User: What chemical problem does this site on the DUF1344 domain-containing protein from Rhodospirillales pose for an antibody Fv?

Target: MKKLITALSVFAFLGFAGAAHAAEASGRIAMADPGTSTLTLEDGTTFEVVEGVPLDGLAPGTEVTVSYEEQDGKNVATSIAPAQ

Starting Fv: VH: DVQLQESGPSLVKPSQTLSLTCSVTGDSIRVKAWSWIRKFPGNRLEYMGYVKQGDRTNYNPSLKSRISITRDTSKNQYYLDLNSVTTEDTATYYCANFSGIYWGQGTLVTVSA VL: DIVLTQSPATLSVTPGNSVSLSCRASQSVSDVLHWYQQKSHESPRLLIKYASELLSGIPSRFSGSGSGTDFTLSINSVETEDFGMYFCQQRYEPPYTFGGGTKLEIK

In silico complex, binder last:
């Protein structure tokens, strides 16, 4: 459980050139689409999902934690874990 | 604070294209999903569709072939185009964020000769 | 499309009394069912998300329950500011449909 550090690490990313910004987001799934390799959370946050991360069987409403990188104005998810 | 504002014509003639703009302040539209919803006379709400990262869309099948939702991330705006309108498209049009927490004020569009 | 049926269509109530509004889905939507209030000349206001989670700033006299196909919005001790339209919406399966609404009006 990294409640404190995770929130503050978002505050510290100041270097934009060529740097990936690792982050986590939590929430319920609105849609997981294997056909487009995309994930949308209920708050509207969207991700492109890297190859090899399974999307099959992730039902709407499921609580997840998404590990992702911010690259060139895109969210790119590298893992998706059930929170329960 | 996130704010949304619809803009566009209030009167459109049948067979023309209804075009609306939603201007978003307080958040970037780039990596989130954004909706268009309309309310008909008689208080019926219809979810029209959304646009999200990668310009990907999901449209209500009742509107397919007639609807286009697009965006311009440099202006922080997204758009509704509804082709070939009839008087049945007369409604109040809302833009809203995906979760339904933030809505524009709504704009009444009347379709009449 | 998932059809949401709200009943009653109109509910007349004297302020101070409690009411329950029904929303029934044509197939299961799990708990992915949301409730909105819309007063005259206003945009919809999200009251409850995921059947029972009250949004910040919404008075505690509002509550929601249900899962699957049968959902209820309850208002304990209705106040005059509560009159208006109430809509349920499912976001389980696109297109994300709304119910037909219940008009809450003064008796």
């Amino acid at each position: 459980m990294k409640k404190l550090i995770t929130a503050l690490s978002v505050f510290a990313f100041l270097g934009f050139a060529g740097a990936a910004h690792a982050a986590e987001a939590s929430g319920r799934i609105a849609m997981a689409d294997p056909g487009t390799s995309t994930l949308t959370l209920e708050d509207g946050t969207t991700f492109e999902v890297v190859e090899g991360v399974p999307l099959d069987g992730l039902a709407p409403g499921t609580e997840v934690t998404v590990s992702y990188e911010e690259q060139d104005g895109k969210n790119v998810a590298t893992s998706i874990a059930p929170a329960q | 604070d996130v704010q949304l504002q619809e803009s566009g014509p209030s009167l459109v003639k049948p067979s023309q294209t209804l075009s609306l703009t939603c201007s978003v302040t307080g958040d970037s539209i780039r990596v989130k999903a954004w909706s268009w919803i309309r309310k008909f006379p008689g208080n019926r709400l219809e979810y029209m569709g959304y646009v999200k990262q990668g310009d990907r869309t999901n449209y209500n099948p009742s509107l397919k072939s007639r609807i286009s939702i697009t965006r311009d991330t440099s202006k922080n705006q997204y758009y509704l185009d509804l082709n070939s309108v009839t008087t049945e498209d007369t409604a109040t049009y809302y833009c809203a964020n995906f979760s339904g927490i933030y809505w524009g004020q709504g704009t009444l569009v009347t379709v009449s000769a | 499309d998932i059809v949401l049926t709200q009943s009653p269509a109109t509910l007349s109530v004297t302020p101070g009394n409690s009411v329950s509004l029904s929303c029934r889905a044509s197939q299961s939507v799990s708990d992915v069912l949301h409730w909105y209030q819309q007063k005259s000349h206003e945009s919809p206001r999200l009251l409850i998300k995921y059947a029972s989670e009250l949004l910040s700033g919404i008075p505690s006299r509002f509550s929601g329950s249900g899962s699957g196909t049968d959902f209820t919005l309850s208002i304990n001790s209705v106040e005059t500011e509560d009159f208006g339209m109430y809509f349920c919406q499912q976001r389980y399966e696109p297109p994300y449909t709304f119910g037909g609404g219940t008009k809450l009006e003064i008796k």

Model: The site is mostly strands, rich in threonine and flanked by charged side chains, with few large hydrophobic groups to bury. A binder has to satisfy polar groups that water already serves well. The structures here are modelled, so every effect on binding is a prediction.

Numbering runs sequentially along each chain. Each step is compared with the reference, the best design so far.

User: If the VL R91K variant were made, would it lose its grip on the target?

Model: No, its predicted grip tightens. In CDR-L3, arginine only grazes target A30, while lysine grazes both A30 and P60. The charge is unchanged, and such faint contacts do not explain the gain. This variant becomes the reference.

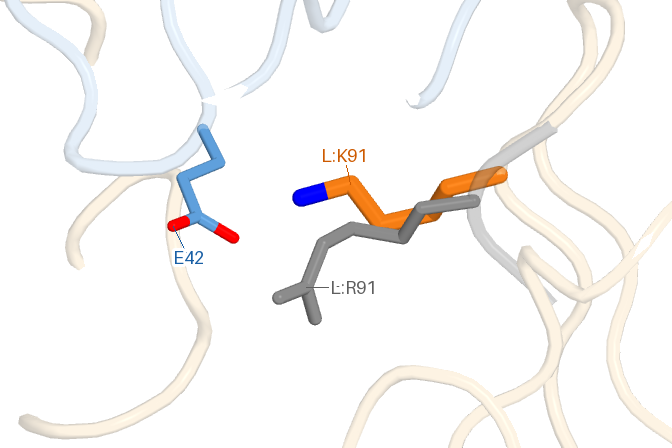
VL R91K near target E42, with the old side chain gray, the new one orange and target residues blue. Only one of the repeated predictions is pictured each time, with dashes for its possible hydrogen bonds; the discussion ignores those that don't recur across predictions.

User: Does VH V31L bring about stronger binding?

Model: No, predicted binding roughly matches the reference, which stays. Both residues at this CDR-H1 position use their backbone to hydrogen-bond with target T46, and both rest against K74 and N75. Neighboring VH R30 gains a salt bridge to target E70 and a hydrogen bond to the G73 backbone, without evident benefit.

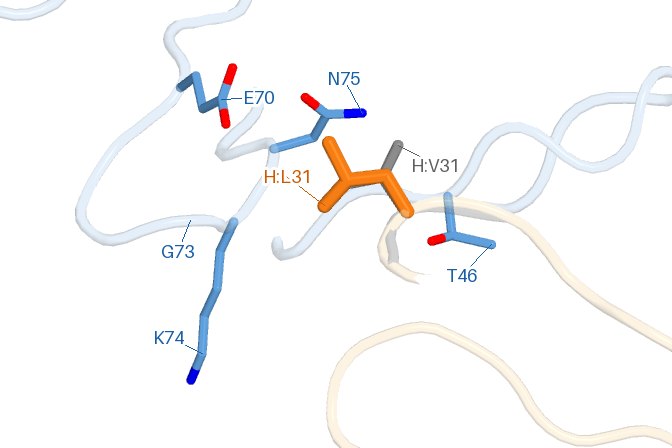
VH V31L with target T46, E70, G73, K74 and N75.

User: Does the VH R56S/VL Y92S variant bind more tightly?

Model: No, far less tightly in the model, so it is dropped. In CDR-H2, R56 lies against target T38 and pairs with E48, whereas serine makes no lasting contact. In CDR-L3, the Y92 ring rests on target P60, which serine only brushes. Either loss could be responsible.

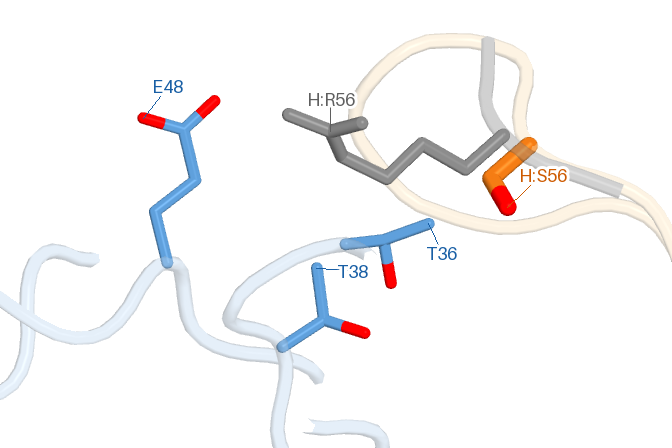
VH R56S with target T36, T38 and E48.

User: How would you classify VH F98H for affinity: enhancing, neutral or detrimental?

Model: Detrimental, by prediction, and it is not kept. The CDR-H3 phenylalanine covers target A30, T40 and G44. Histidine keeps A30 but trades the others for M31, and VH V31 loses a hydrogen bond to target T46. This patch of small residues probably suits a nonpolar ring better than a polar one.

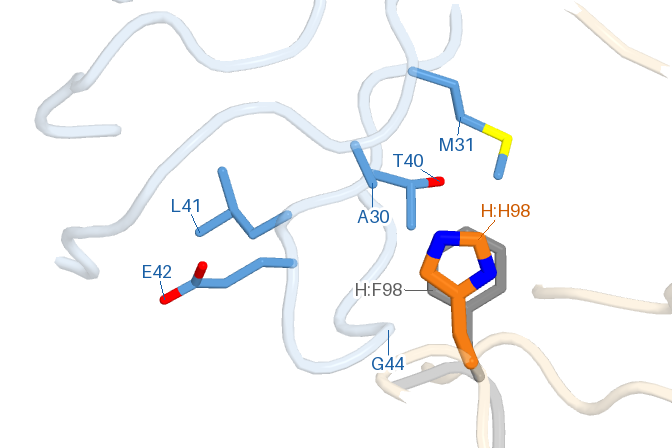
VH F98H with target A30, M31, T40 and G44.

User: Would VH R30K loosen the grip?

Model: No, the computed grip stays about the same, and so does the reference. Arginine leans on target G73, and lysine touches it more lightly, suggesting that this loop contact does not need arginine specifically.

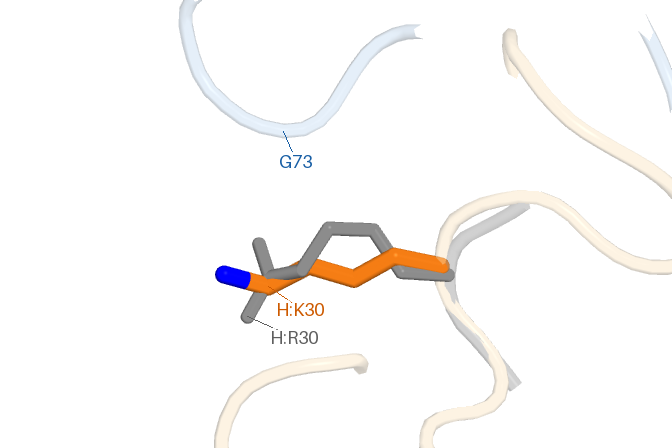
VH R30K beside target G73.

User: Does VL D31W strengthen binding?

Model: No, predicted binding weakens sharply, so the aspartate stays. From CDR-L1 it forms a salt bridge with target R28, while tryptophan settles against G61 instead. The added surface apparently cannot repay the lost charge pair.

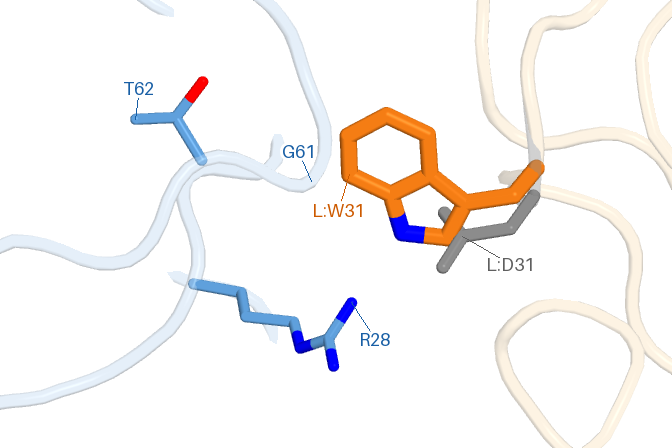
VL D31W with target R28, G61 and T62.

User: Does the VL V32P/K49T variant bind more tightly?

Model: No, it is expected to bind far less tightly and is set aside. Proline keeps valine's contact with target P60, and threonine loses the framework lysine's faint touch on target E42. VL K91 even gains a salt bridge to E42, so the contacts explain little. Proline may strain CDR-L1, but the two changes are not separated.

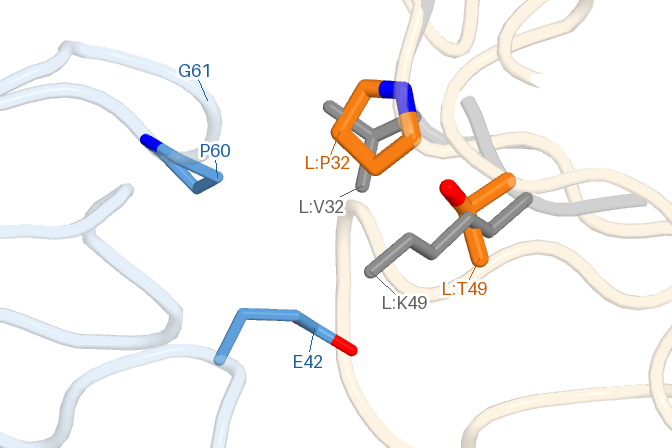
VL V32P/K49T with target E42, P60 and G61.

User: Is VH A33Y enhancing, neutral or detrimental?

Model: Strongly detrimental in the prediction, and it is discarded. This CDR-H1 alanine forms a backbone-to-backbone hydrogen bond with target G44. The tyrosine variant has no reliable modelled placement, so its contacts are unknown. So close an approach may leave no room for a ring.

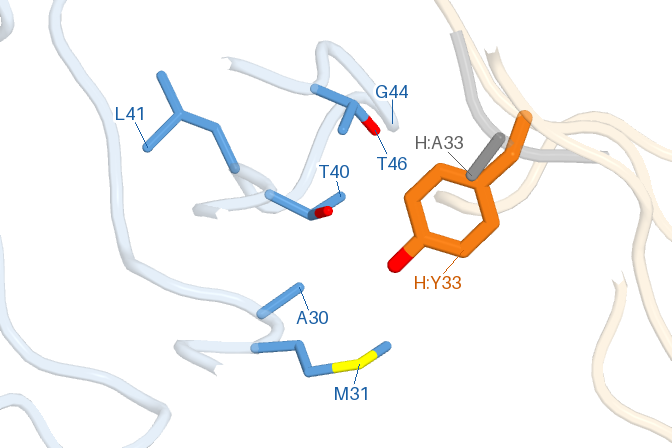
VH A33Y with target A30, M31, T40, G44 and T46.

User: Would VH A33Q cost the binder its grip?

Model: Yes, the predicted grip loosens greatly, so alanine remains. Glutamine keeps the backbone bond to target G44 and adds a hydrogen bond to T40. However, VH K52 loses its bond to target T38, VH F98 leaves T40, and VL P94 leaves M31. As with tyrosine, bulk seems to be the trouble, here displacing the neighbors.

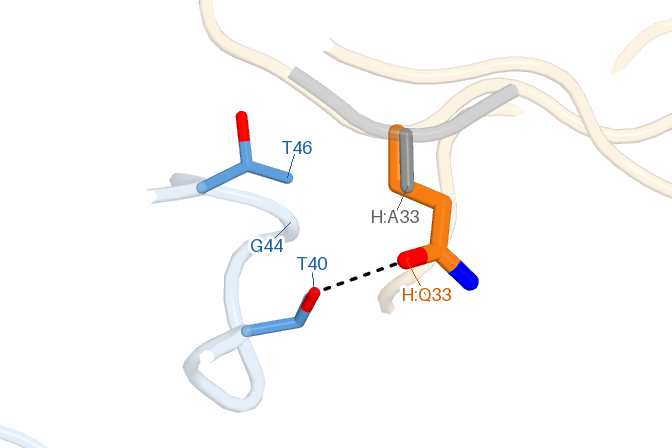
VH A33Q with target T40, G44 and T46.

User: Does VH Q53L/VL E53G give stronger binding?

Model: No, modelled binding is much weaker, and the reference holds. In CDR-H2, leucine lies against target T46 and K74 but cannot reproduce glutamine's hydrogen bond to the N75 backbone. In CDR-L2, glycine gives up glutamate's salt bridge with target R28. Both losses plausibly hurt, in unknown proportions.

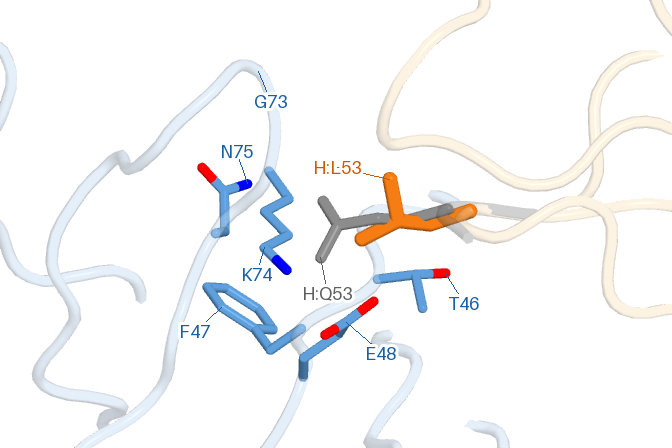
VH Q53L with target T46, K74 and N75.

User: Does the VH V31T/VL V32F variant hold the target more tightly?

Model: No, far less tightly by prediction, so neither change is kept. Threonine retains only one of valine's hydrogen bonds to target T46. Phenylalanine extends from target P60 to G61, while VH K52 loses target T38 and VH F98 loses T40. The larger ring may shift the interface, though either change could be at fault.

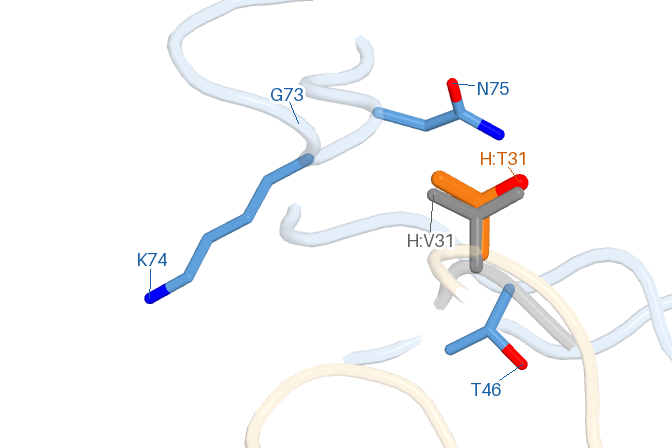
VH V31T with target T46, G73, K74 and N75.

User: How would you classify VH R30Q/VL Y50E?

Model: As strongly detrimental to predicted affinity, and it is dropped. In the reference, VH R30 touches target G73, while Y50 of CDR-L2 lies against target R28 and E42 and hydrogen-bonds to E42. The variant cannot be placed with confidence. Removing the ring and putting an acid beside E42 is a plausible cause, but it is not tested alone.

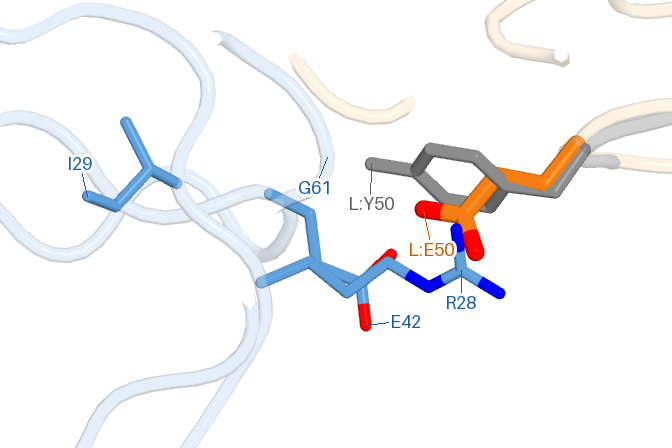
VL Y50E, laid onto the reference's pose, with target R28, I29, E42 and G61.

User: If VH R30L/V31N were made, would the grip loosen?

Model: No, it is predicted to tighten, and this becomes the reference. Leucine rests on target G73 as arginine does. Asparagine keeps the backbone bonds to T46 and the contact with N75, but lets go of K74. VH Q53 gains contact with target T46, though that also happens in losing variants. The contacts leave the gain unexplained, and neither change can be credited alone.

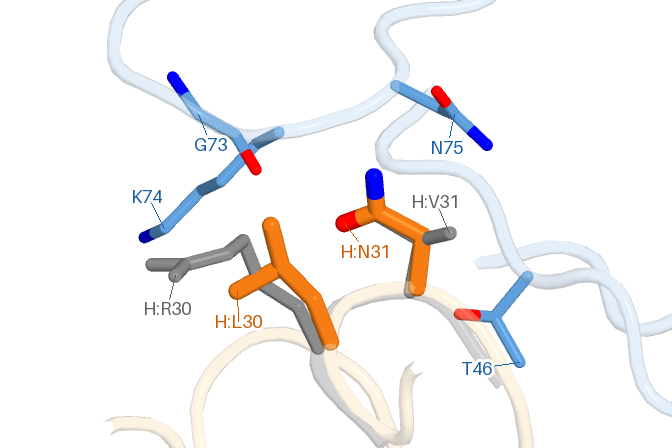
VH R30L/V31N with target T46, G73, K74 and N75.

User: Does VH R56K/VL Y92D bring about stronger binding?

Model: No, computed binding falls steeply, so the reference is unchanged. Lysine preserves the contact with target T38 and the E48 salt bridge, and adds a hydrogen bond to the T36 backbone. Aspartate, like serine earlier, hardly reaches target P60. That points to the missing tyrosine ring as the likelier cost, without isolating it.

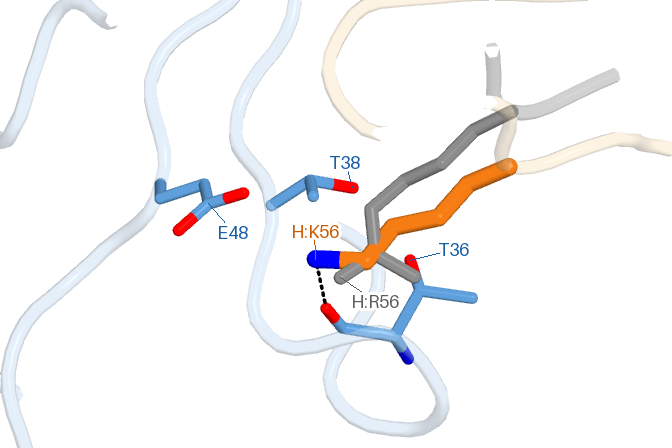
VH R56K with target T36, T38 and E48.

User: Does the VH K52A/R56Y variant bind more tightly?

Model: Yes, more tightly in the model, and it becomes the reference. In CDR-H2, alanine keeps the contact with target T46 but gives up lysine's hydrogen bonds to T38 and T40. Tyrosine abandons the E48 salt bridge, spreads over target D33, T36 and T38, and hydrogen-bonds to D33. VH A33 nestles against target G44, while VH N31 loses one bond to T46. Broad ring contact and no longer having to desolvate a lysine may outweigh the lost bonds, but the credit belongs to the pair.

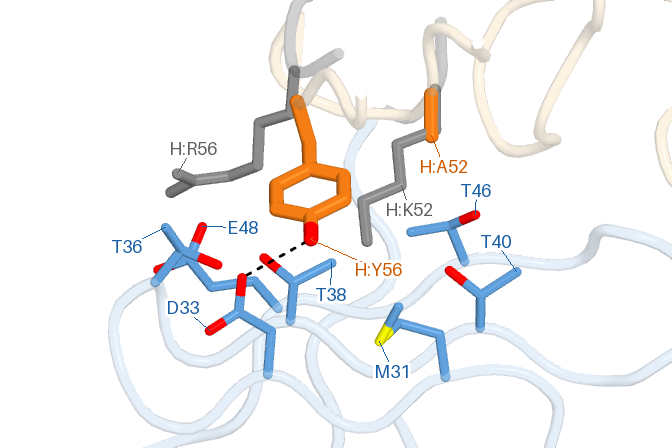
VH K52A/R56Y with target D33, T36, T38, T40, T46 and E48.

User: Which design is best overall?

Model: The one carrying VH R30L/V31N/K52A/R56Y and VL R91K. Its interface is modelled with confidence, and its predicted binding is far better than that of the start.

Final Fv: VH: DVQLQESGPSLVKPSQTLSLTCSVTGDSILNKAWSWIRKFPGNRLEYMGYVAQGDYTNYNPSLKSRISITRDTSKNQYYLDLNSVTTEDTATYYCANFSGIYWGQGTLVTVSA VL: DIVLTQSPATLSVTPGNSVSLSCRASQSVSDVLHWYQQKSHESPRLLIKYASELLSGIPSRFSGSGSGTDFTLSINSVETEDFGMYFCQQKYEPPYTFGGGTKLEIK

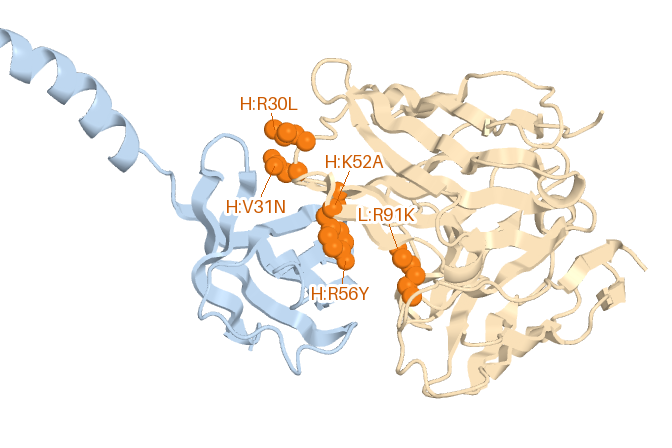
The whole final complex, with the target pale blue, the binder pale orange and the side chains that differ from the start as orange spheres.

User: What does this target want from a binder?

Model: The predictions favor backbone pairing of VH 31 and 33 with target T46 and G44, with a small side chain at VH 33. They also favor a nonpolar ring at VH 98 over target A30, T40 and G44, and an acid at VL 31 facing target R28. Lysine is preferred to arginine at VL 91, for unclear reasons.

On evidence from paired changes, they favor leucine and asparagine at VH 30 and 31, and alanine at VH 52 with tyrosine at VH 56. They also support keeping VH Q53 for the target N75 backbone, VL E53 for R28, VL Y50 for R28 and E42, and VL V32 and Y92 for P60.

They disfavor bulk at VH 33, a polar ring at VH 98 and loss of the charge pairing with target R28. An added hydrogen bond or salt bridge is no assurance of better predicted binding, especially when neighboring contacts are displaced.